# Reading a minibinder's interface with a Deinococcus glyoxalase

The target is a glyoxalase from Deinococcus, or possibly one domain of it.

Target sequence: MTLLSGFDHMTIQAPHGYQSQARAFFGTFLELPELAHPPVVTERGGLWFGLLDGRQLHIAVCEPFAPLDIGHPALRCTDLDAVLARAAEYGVVAMPDTLLSPLRRAFLSDPWGNRLEIIERP

The site combines helical patches, short stretches of strand and exposed loops. A 66-residue minibinder meets it with helices 1 and 3 and a short C-terminal tail.

Starting binder: MSAEDAQRRLILRSIDAALERLRADPSVSPELIARVEEIRQRLAAGGDMREAFDEAHKLLFSYFFQ

In silico complex, binder last:
Amino acid sequence: MTLLSGFDHMTIQAPHGYQSQARAFFGTFLELPELAHPPVVTERGGLWFGLLDGRQLHIAVCEPFAPLDIGHPALRCTDLDAVLARAAEYGVVAMPDTLLSPLRRAFLSDPWGNRLEIIERP
Amino acid sequence: MSAEDAQRRLILRSIDAALERLRADPSVSPELIARVEEIRQRLAAGGDMREAFDEAHKLLFSYFFQ
Repeated sequence: MTLLSGFDHMTIQAPHGYQSQARAFFGTFLELPELAHPPVVTERGGLWFGLLDGRQLHIAVCEPFAPLDIGHPALRCTDLDAVLARAAEYGVVAMPDTLLSPLRRAFLSDPWGNRLEIIERP
Repeated sequence: MSAEDAQRRLILRSIDAALERLRADPSVSPELIARVEEIRQRLAAGGDMREAFDEAHKLLFSYFFQ
């Protein structure tokens, strides 16, 4: 028996009024399904997105807002080239690097400057 | 080619894809295109990759994800 069994979700912060930009970026561009959430989450300005493995990305309002200097979520993909091609299609700049070679990854920024790491795990 | 040079080229490619999108859209102001081109030139000349990435993202996001 293990006391903890895995990640459930990660919360990132956004400024007040973020919801339309979040839906465009996470919903449309990254194709994450928007999840139903309790009214209390809606009242606090939260928004939830699903990941294929059942884990979730949550967004919460933070006022005043500033992105973290270092802290960030890392999201898995099976085909980084496909992510980069979609970023190009949407005009999203990516910052690939080889620091973790042979693992492939790239950084994106979300609408408000939060760092997002996309790491390839085929 | 060095790892830094390879990364720089990939970021430049990403910015160039965005510029292609901007140039194809007649509603885009020439000022926006010029600002992104300035970032691209500084990056190509050896400028700081993180700084260029952040600046380009900020400009392009306001256009593409309104």

All structures and binding effects here are computed, not measured. Each mutant is made from the best design so far, initially the starting binder, and compared with it.

## 1. What does F65M do in the binder's tail?

It is predicted to destabilize the complex. Binder Phe65 sits among target Ala24, Phe25, Phe29, Tyr90 and Val92, whereas the methionine mutant has no reliable modelled pose. A flexible chain may be a poor substitute for a flat ring in this aromatic pocket.

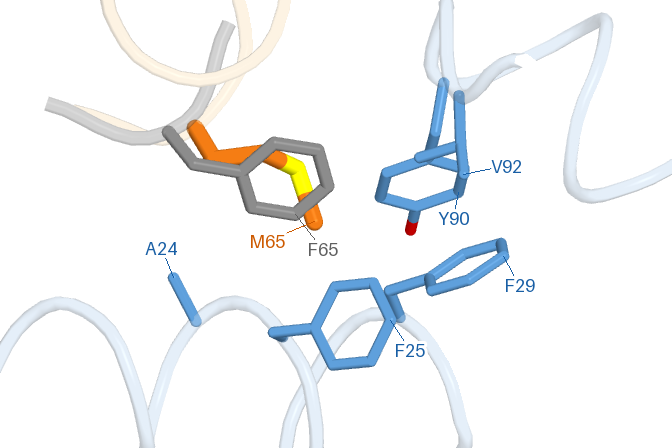
F65M beside target Ala24, Phe25, Phe29, Tyr90 and Val92, with the old side chain gray, the new one orange and target residues blue. In every panel, a dashed line is a polar contact in that particular model; the text follows the consensus of the predictions, so the two can differ.

## 2. How does Q7N fare in helix 1?

The mutant comes out level in the prediction and is not kept. Binder Gln7 hydrogen-bonds to the backbone of target Pro96 and rests against Pro96 and Asp97. The shorter asparagine only grazes this loop, suggesting that the bond contributes little.

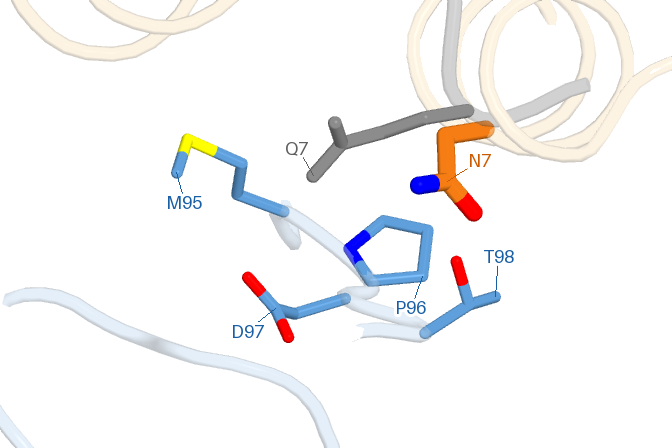
Q7N near target Met95, Pro96, Asp97 and Thr98.

## 3. What follows from I11V + A18V + R21K in helix 1?

This mutant is predicted to stabilize the complex greatly and becomes the best design so far. Binder Val11 preserves the contact with target Met95. Val18 reaches target Ala88 as well as Gly91, while binder Ala17 loses its hold on Ala88. Lys21 leans on target Glu89, whose backbone the arginine had hydrogen-bonded. Valine may fill the space at position 18 better, but no change can be credited alone.

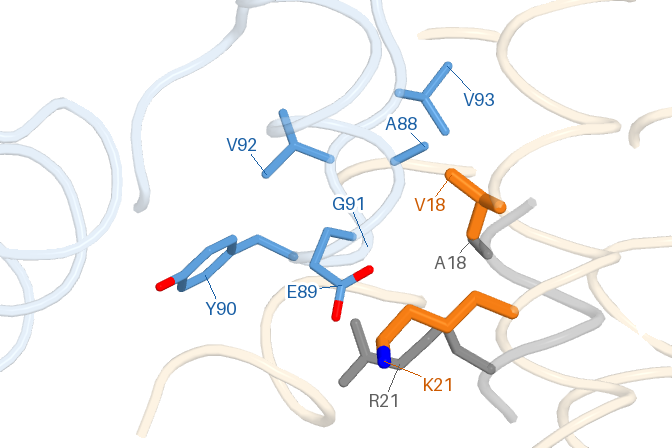
R21K and A18V along target residues Ala88 to Val93.

## 4. Does A6R in helix 1 make a difference?

Predicted stability is about the same, so alanine stays. Binder Ala6 has no lasting target contact, and even the long arginine merely brushes target Thr98. The position seems peripheral.

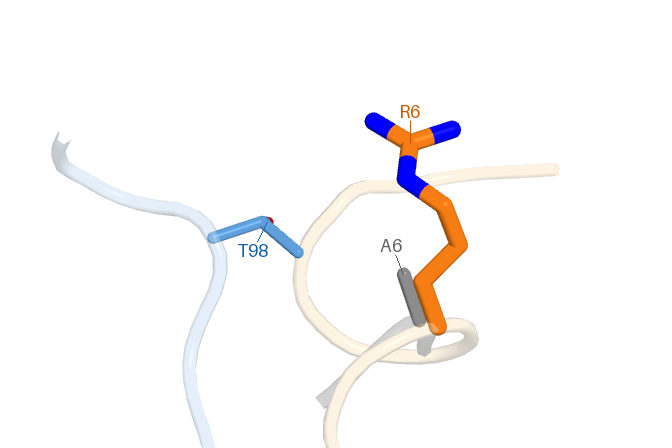
A6R near target Thr98.

## 5. What is the effect of L10A + F61V + F65H?

The mutant comes out far behind in the prediction. Binder Ala10 still meets target Pro96, and Val61 keeps target Pro111 but loses Gln21. In the tail, the smaller, more polar His65 makes no sustained contact, and binder Phe64 leaves target Gly91. The vacated pocket is a plausible cause, though the changes are not separated.

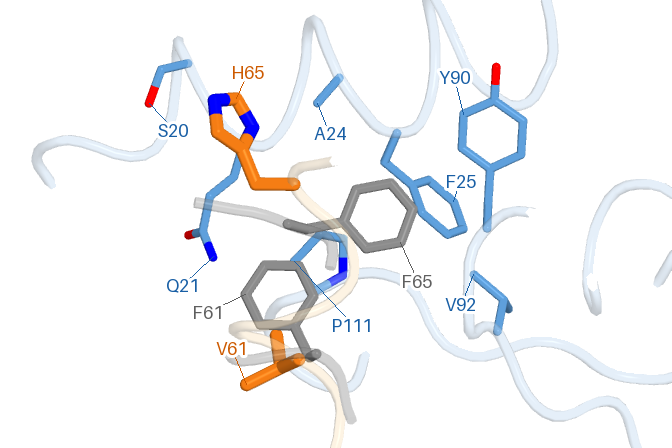
F65H and F61V near target Gln21, Ala24, Phe25, Tyr90, Val92 and Pro111.

## 6. What happens with F61L in helix 3?

The prediction is essentially unchanged, and leucine is not adopted. Binder Phe61 touches target Gln21 and Pro111, while leucine touches only Pro111. An aromatic ring appears unnecessary here.

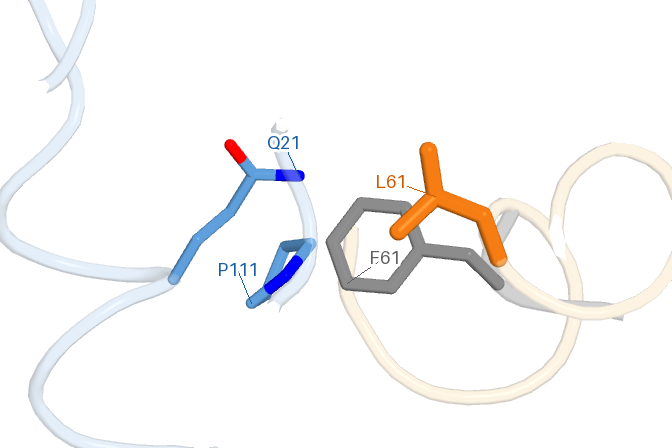
F61L beside target Gln21 and Pro111.

## 7. How does F61T compare?

It comes out ahead in the prediction and is carried forward. Threonine also retains only target Pro111, but now the backbone of binder Phe65 hydrogen-bonds to target Gln21. A small, polar side chain may give Gln21 room to reach the tail, an arrangement not seen with leucine.

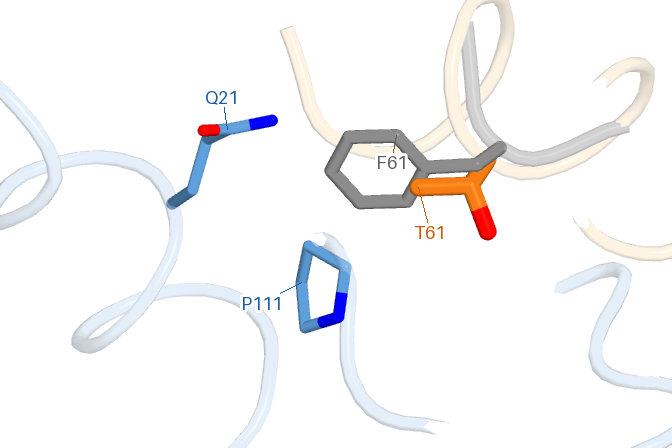
F61T beside target Gln21 and Pro111.

## 8. What does A17V + H57M + T61F do?

A large destabilization of the complex is predicted. Binder Val17 firms up a faint contact with target Ala88. Met57 keeps target Ser109 and adds Val92 and Val93, but loses histidine's hydrogen bond to the Asp110 backbone. Phe61 spreads from target Pro111 to Phe25 and Asp110, and the tail's bond to Gln21 disappears. Added nonpolar contact may not repay the lost hydrogen bonds.

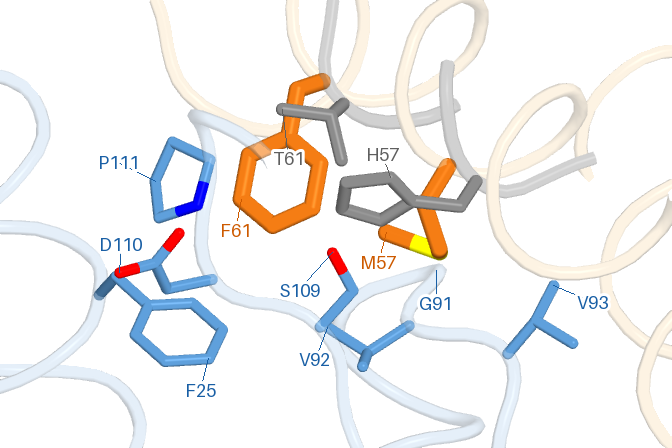
H57M and T61F near target Phe25, Val92, Val93, Ser109, Asp110 and Pro111.

## 9. Where does V11I + M49L + F64W stand?

It falls behind in the prediction. Binder positions 11 and 49 meet target Met95 much as before, the latter only faintly. In helix 3, Trp64 trades target Gly91 for Ala24, Phe25 and Val92, staying against Tyr90 and hydrogen-bonding to its backbone. Binder Phe65 loses target Phe29, Tyr90 and its bond to Gln21, so the bulky tryptophan may be competing for its pocket.

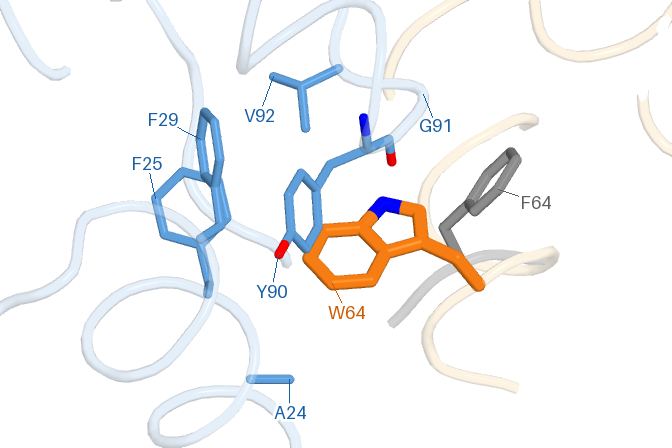
F64W near target Ala24, Phe25, Phe29, Tyr90, Gly91 and Val92.

## 10. What does the charge reversal R50D do in helix 3?

The two designs are about even in the prediction, and arginine stays. Binder Arg50 lies close to the like-charged target Arg115. Aspartate forms a salt bridge with it, as does binder Asp54 in this mutant. The contacts do not explain the tie, though exposed salt bridges often gain little over contact with water.

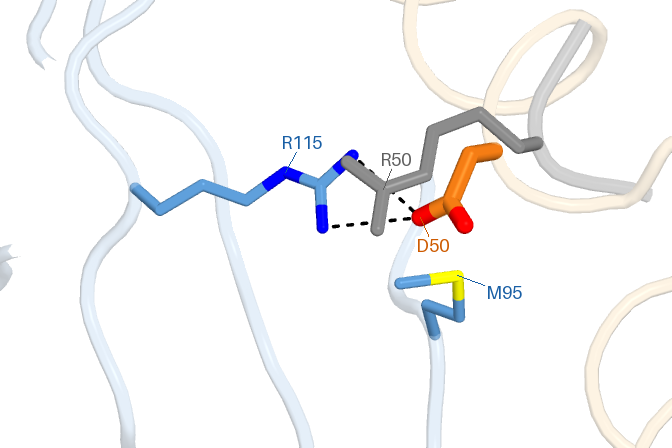
R50D near target Met95 and Arg115.

## 11. How does H57N fare in helix 3?

This change is predicted to stabilize the complex and joins the best design so far. Binder His57 hydrogen-bonds to the backbone of target Asp110. Asparagine bonds to the Val93 backbone instead, nestling between Val93 and Ser109. Binder Phe53 also gains target Phe107, and Arg50 rests against target Arg115 and bonds to the Asp69 backbone. The compact amide may let the helix seat better.

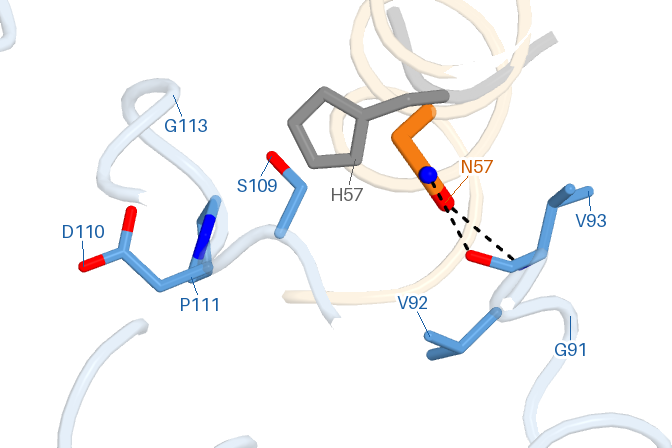
H57N among target Val92, Val93, Ser109, Asp110 and Pro111.

## 12. What comes of A17S + A56L + L60V?

The prediction puts this mutant far behind. Binder Ser17 meets target Ala88 more firmly than alanine. In helix 3, however, Leu56 and Val60 only skim target Val93 and Gly91, respectively, where their predecessors sat snugly. Binder Ile15 loses Val93 too, although Lys21 gains contacts along target Glu89 to Gly91. Enlarging one side chain and shortening another may spoil the fit over this loop.

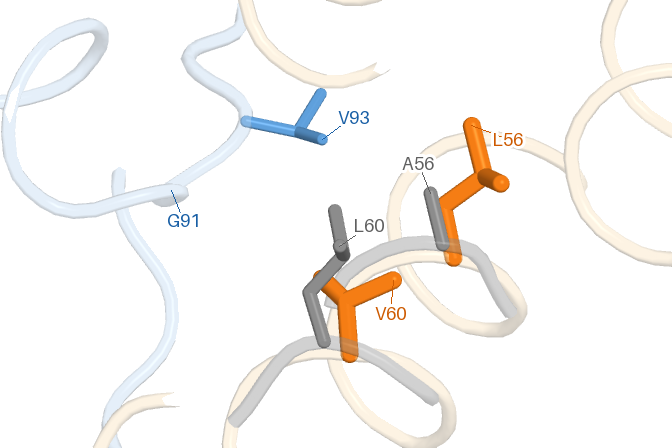
L60V and A56L beside target Gly91 and Val93.

## 13. What does L10I + V18A + F53L do?

It is predicted to destabilize the complex. Binder Ile10 keeps target Pro96, but Ala18 gives up Ala88. In helix 3, Leu53 holds target Val93, Ala94, Met95 and Phe107 without reaching Leu108, Ser109 or Arg115 as phenylalanine does. The hydrogen bonds to target Asp69 and Gln21 also go. Reduced coverage at either position 18 or 53 could be responsible.

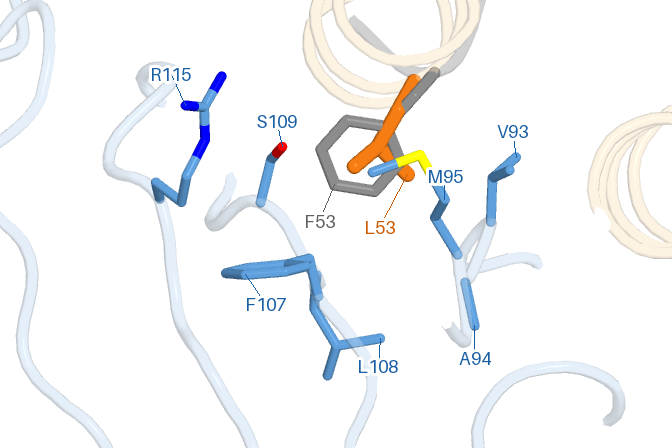
F53L against target Val93 to Met95, Phe107 to Ser109 and Arg115.

## 14. Does Q66L matter at the end of the tail?

It leaves predicted stability about where it was and is not retained. The backbone of binder Gln66 hydrogen-bonds to target Ser20, while leucine makes only glancing contact with Ser20 and Gln21. Binder Phe64 gains target Tyr90, perhaps offsetting a modest loss.

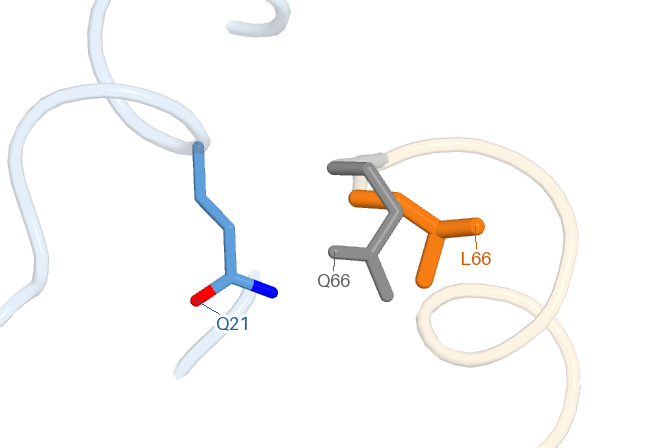
Q66L near target Gln21.

## 15. What is the effect of F65V in the tail?

Valine comes out behind in the prediction. It touches target Ala24 and Phe25 but loses Phe29, Tyr90, Val92, Pro111 and the backbone bond to Gln21. Together with the methionine result, this suggests that the pocket needs size and shape as well as nonpolar character.

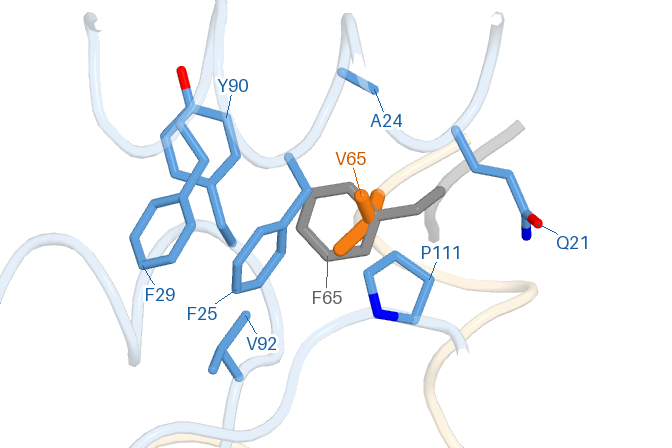
F65V near target Gln21, Ala24, Phe25, Phe29, Tyr90, Val92 and Pro111.

## 16. How does S14D + F53M + F65Y compare?

The combination is predicted to destabilize the complex severely. Binder Asp14 keeps serine's hydrogen bond to the target Ala94 backbone, but brings a charge to it. Met53 loses target Ser109 and Arg115. Tyr65 bonds to the target Gln21 backbone and loses Phe29, Tyr90 and Val92, perhaps because its hydroxyl is hard to bury. Any of these changes could contribute.

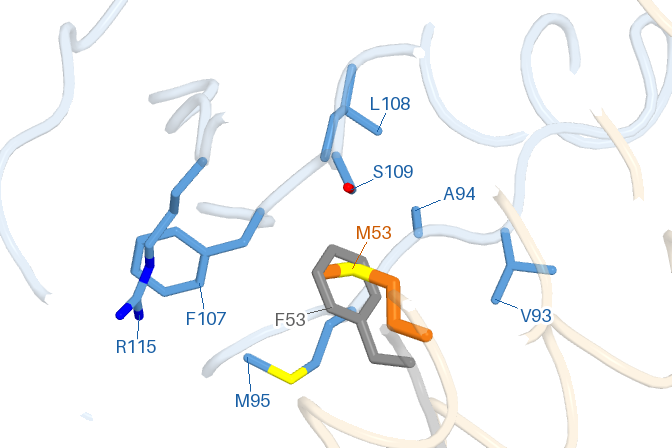
F53M against target Val93 to Met95, Phe107 to Ser109 and Arg115.

## What this target wants from a binder

The best design overall carries I11V + A18V + R21K + H57N + F61T and comes out far ahead of the start in the prediction, with a confidently modelled interface.

Final binder: MSAEDAQRRLVLRSIDAVLEKLRADPSVSPELIARVEEIRQRLAAGGDMREAFDEANKLLTSYFFQ

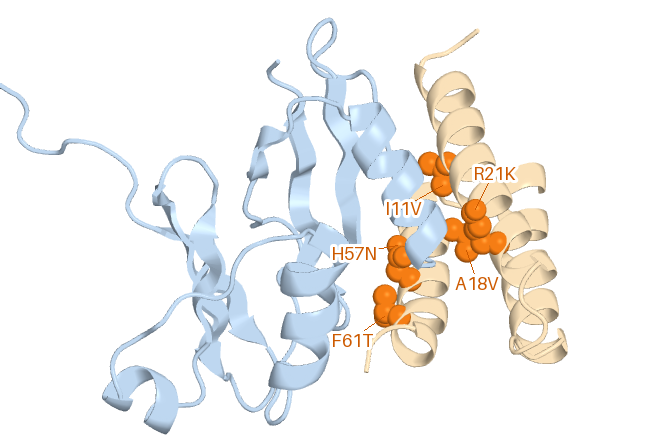
The final complex, with the target pale blue, the binder pale orange and side chains that differ from the start as orange spheres.

The predictions favor two phenylalanine anchors. Binder Phe65 fills the pocket around target Phe25, Phe29 and Tyr90, where methionine and valine each do worse. Binder Phe53 spans target Val93 to Met95 and the Phe107 to Ser109 strand, though its replacements appear only in combinations.

Near these anchors, compact polar side chains are preferred: binder Asn57 for the backbone of target Val93, and Thr61 beside target Pro111. In helix 1, Val11, Val18 and Lys21 are favored as a set, while Ser14 bonds to the target Ala94 backbone. The changes tried at binder positions 6, 7, 50 and 66 make little predicted difference.

The predictions argue against smaller or more polar residues at binder position 65. Less certainly, they discourage shrinking Phe53, adding bulk at position 64, and disturbing the fit of Ala56 and Leu60 over the target's Gly91 to Val93 loop.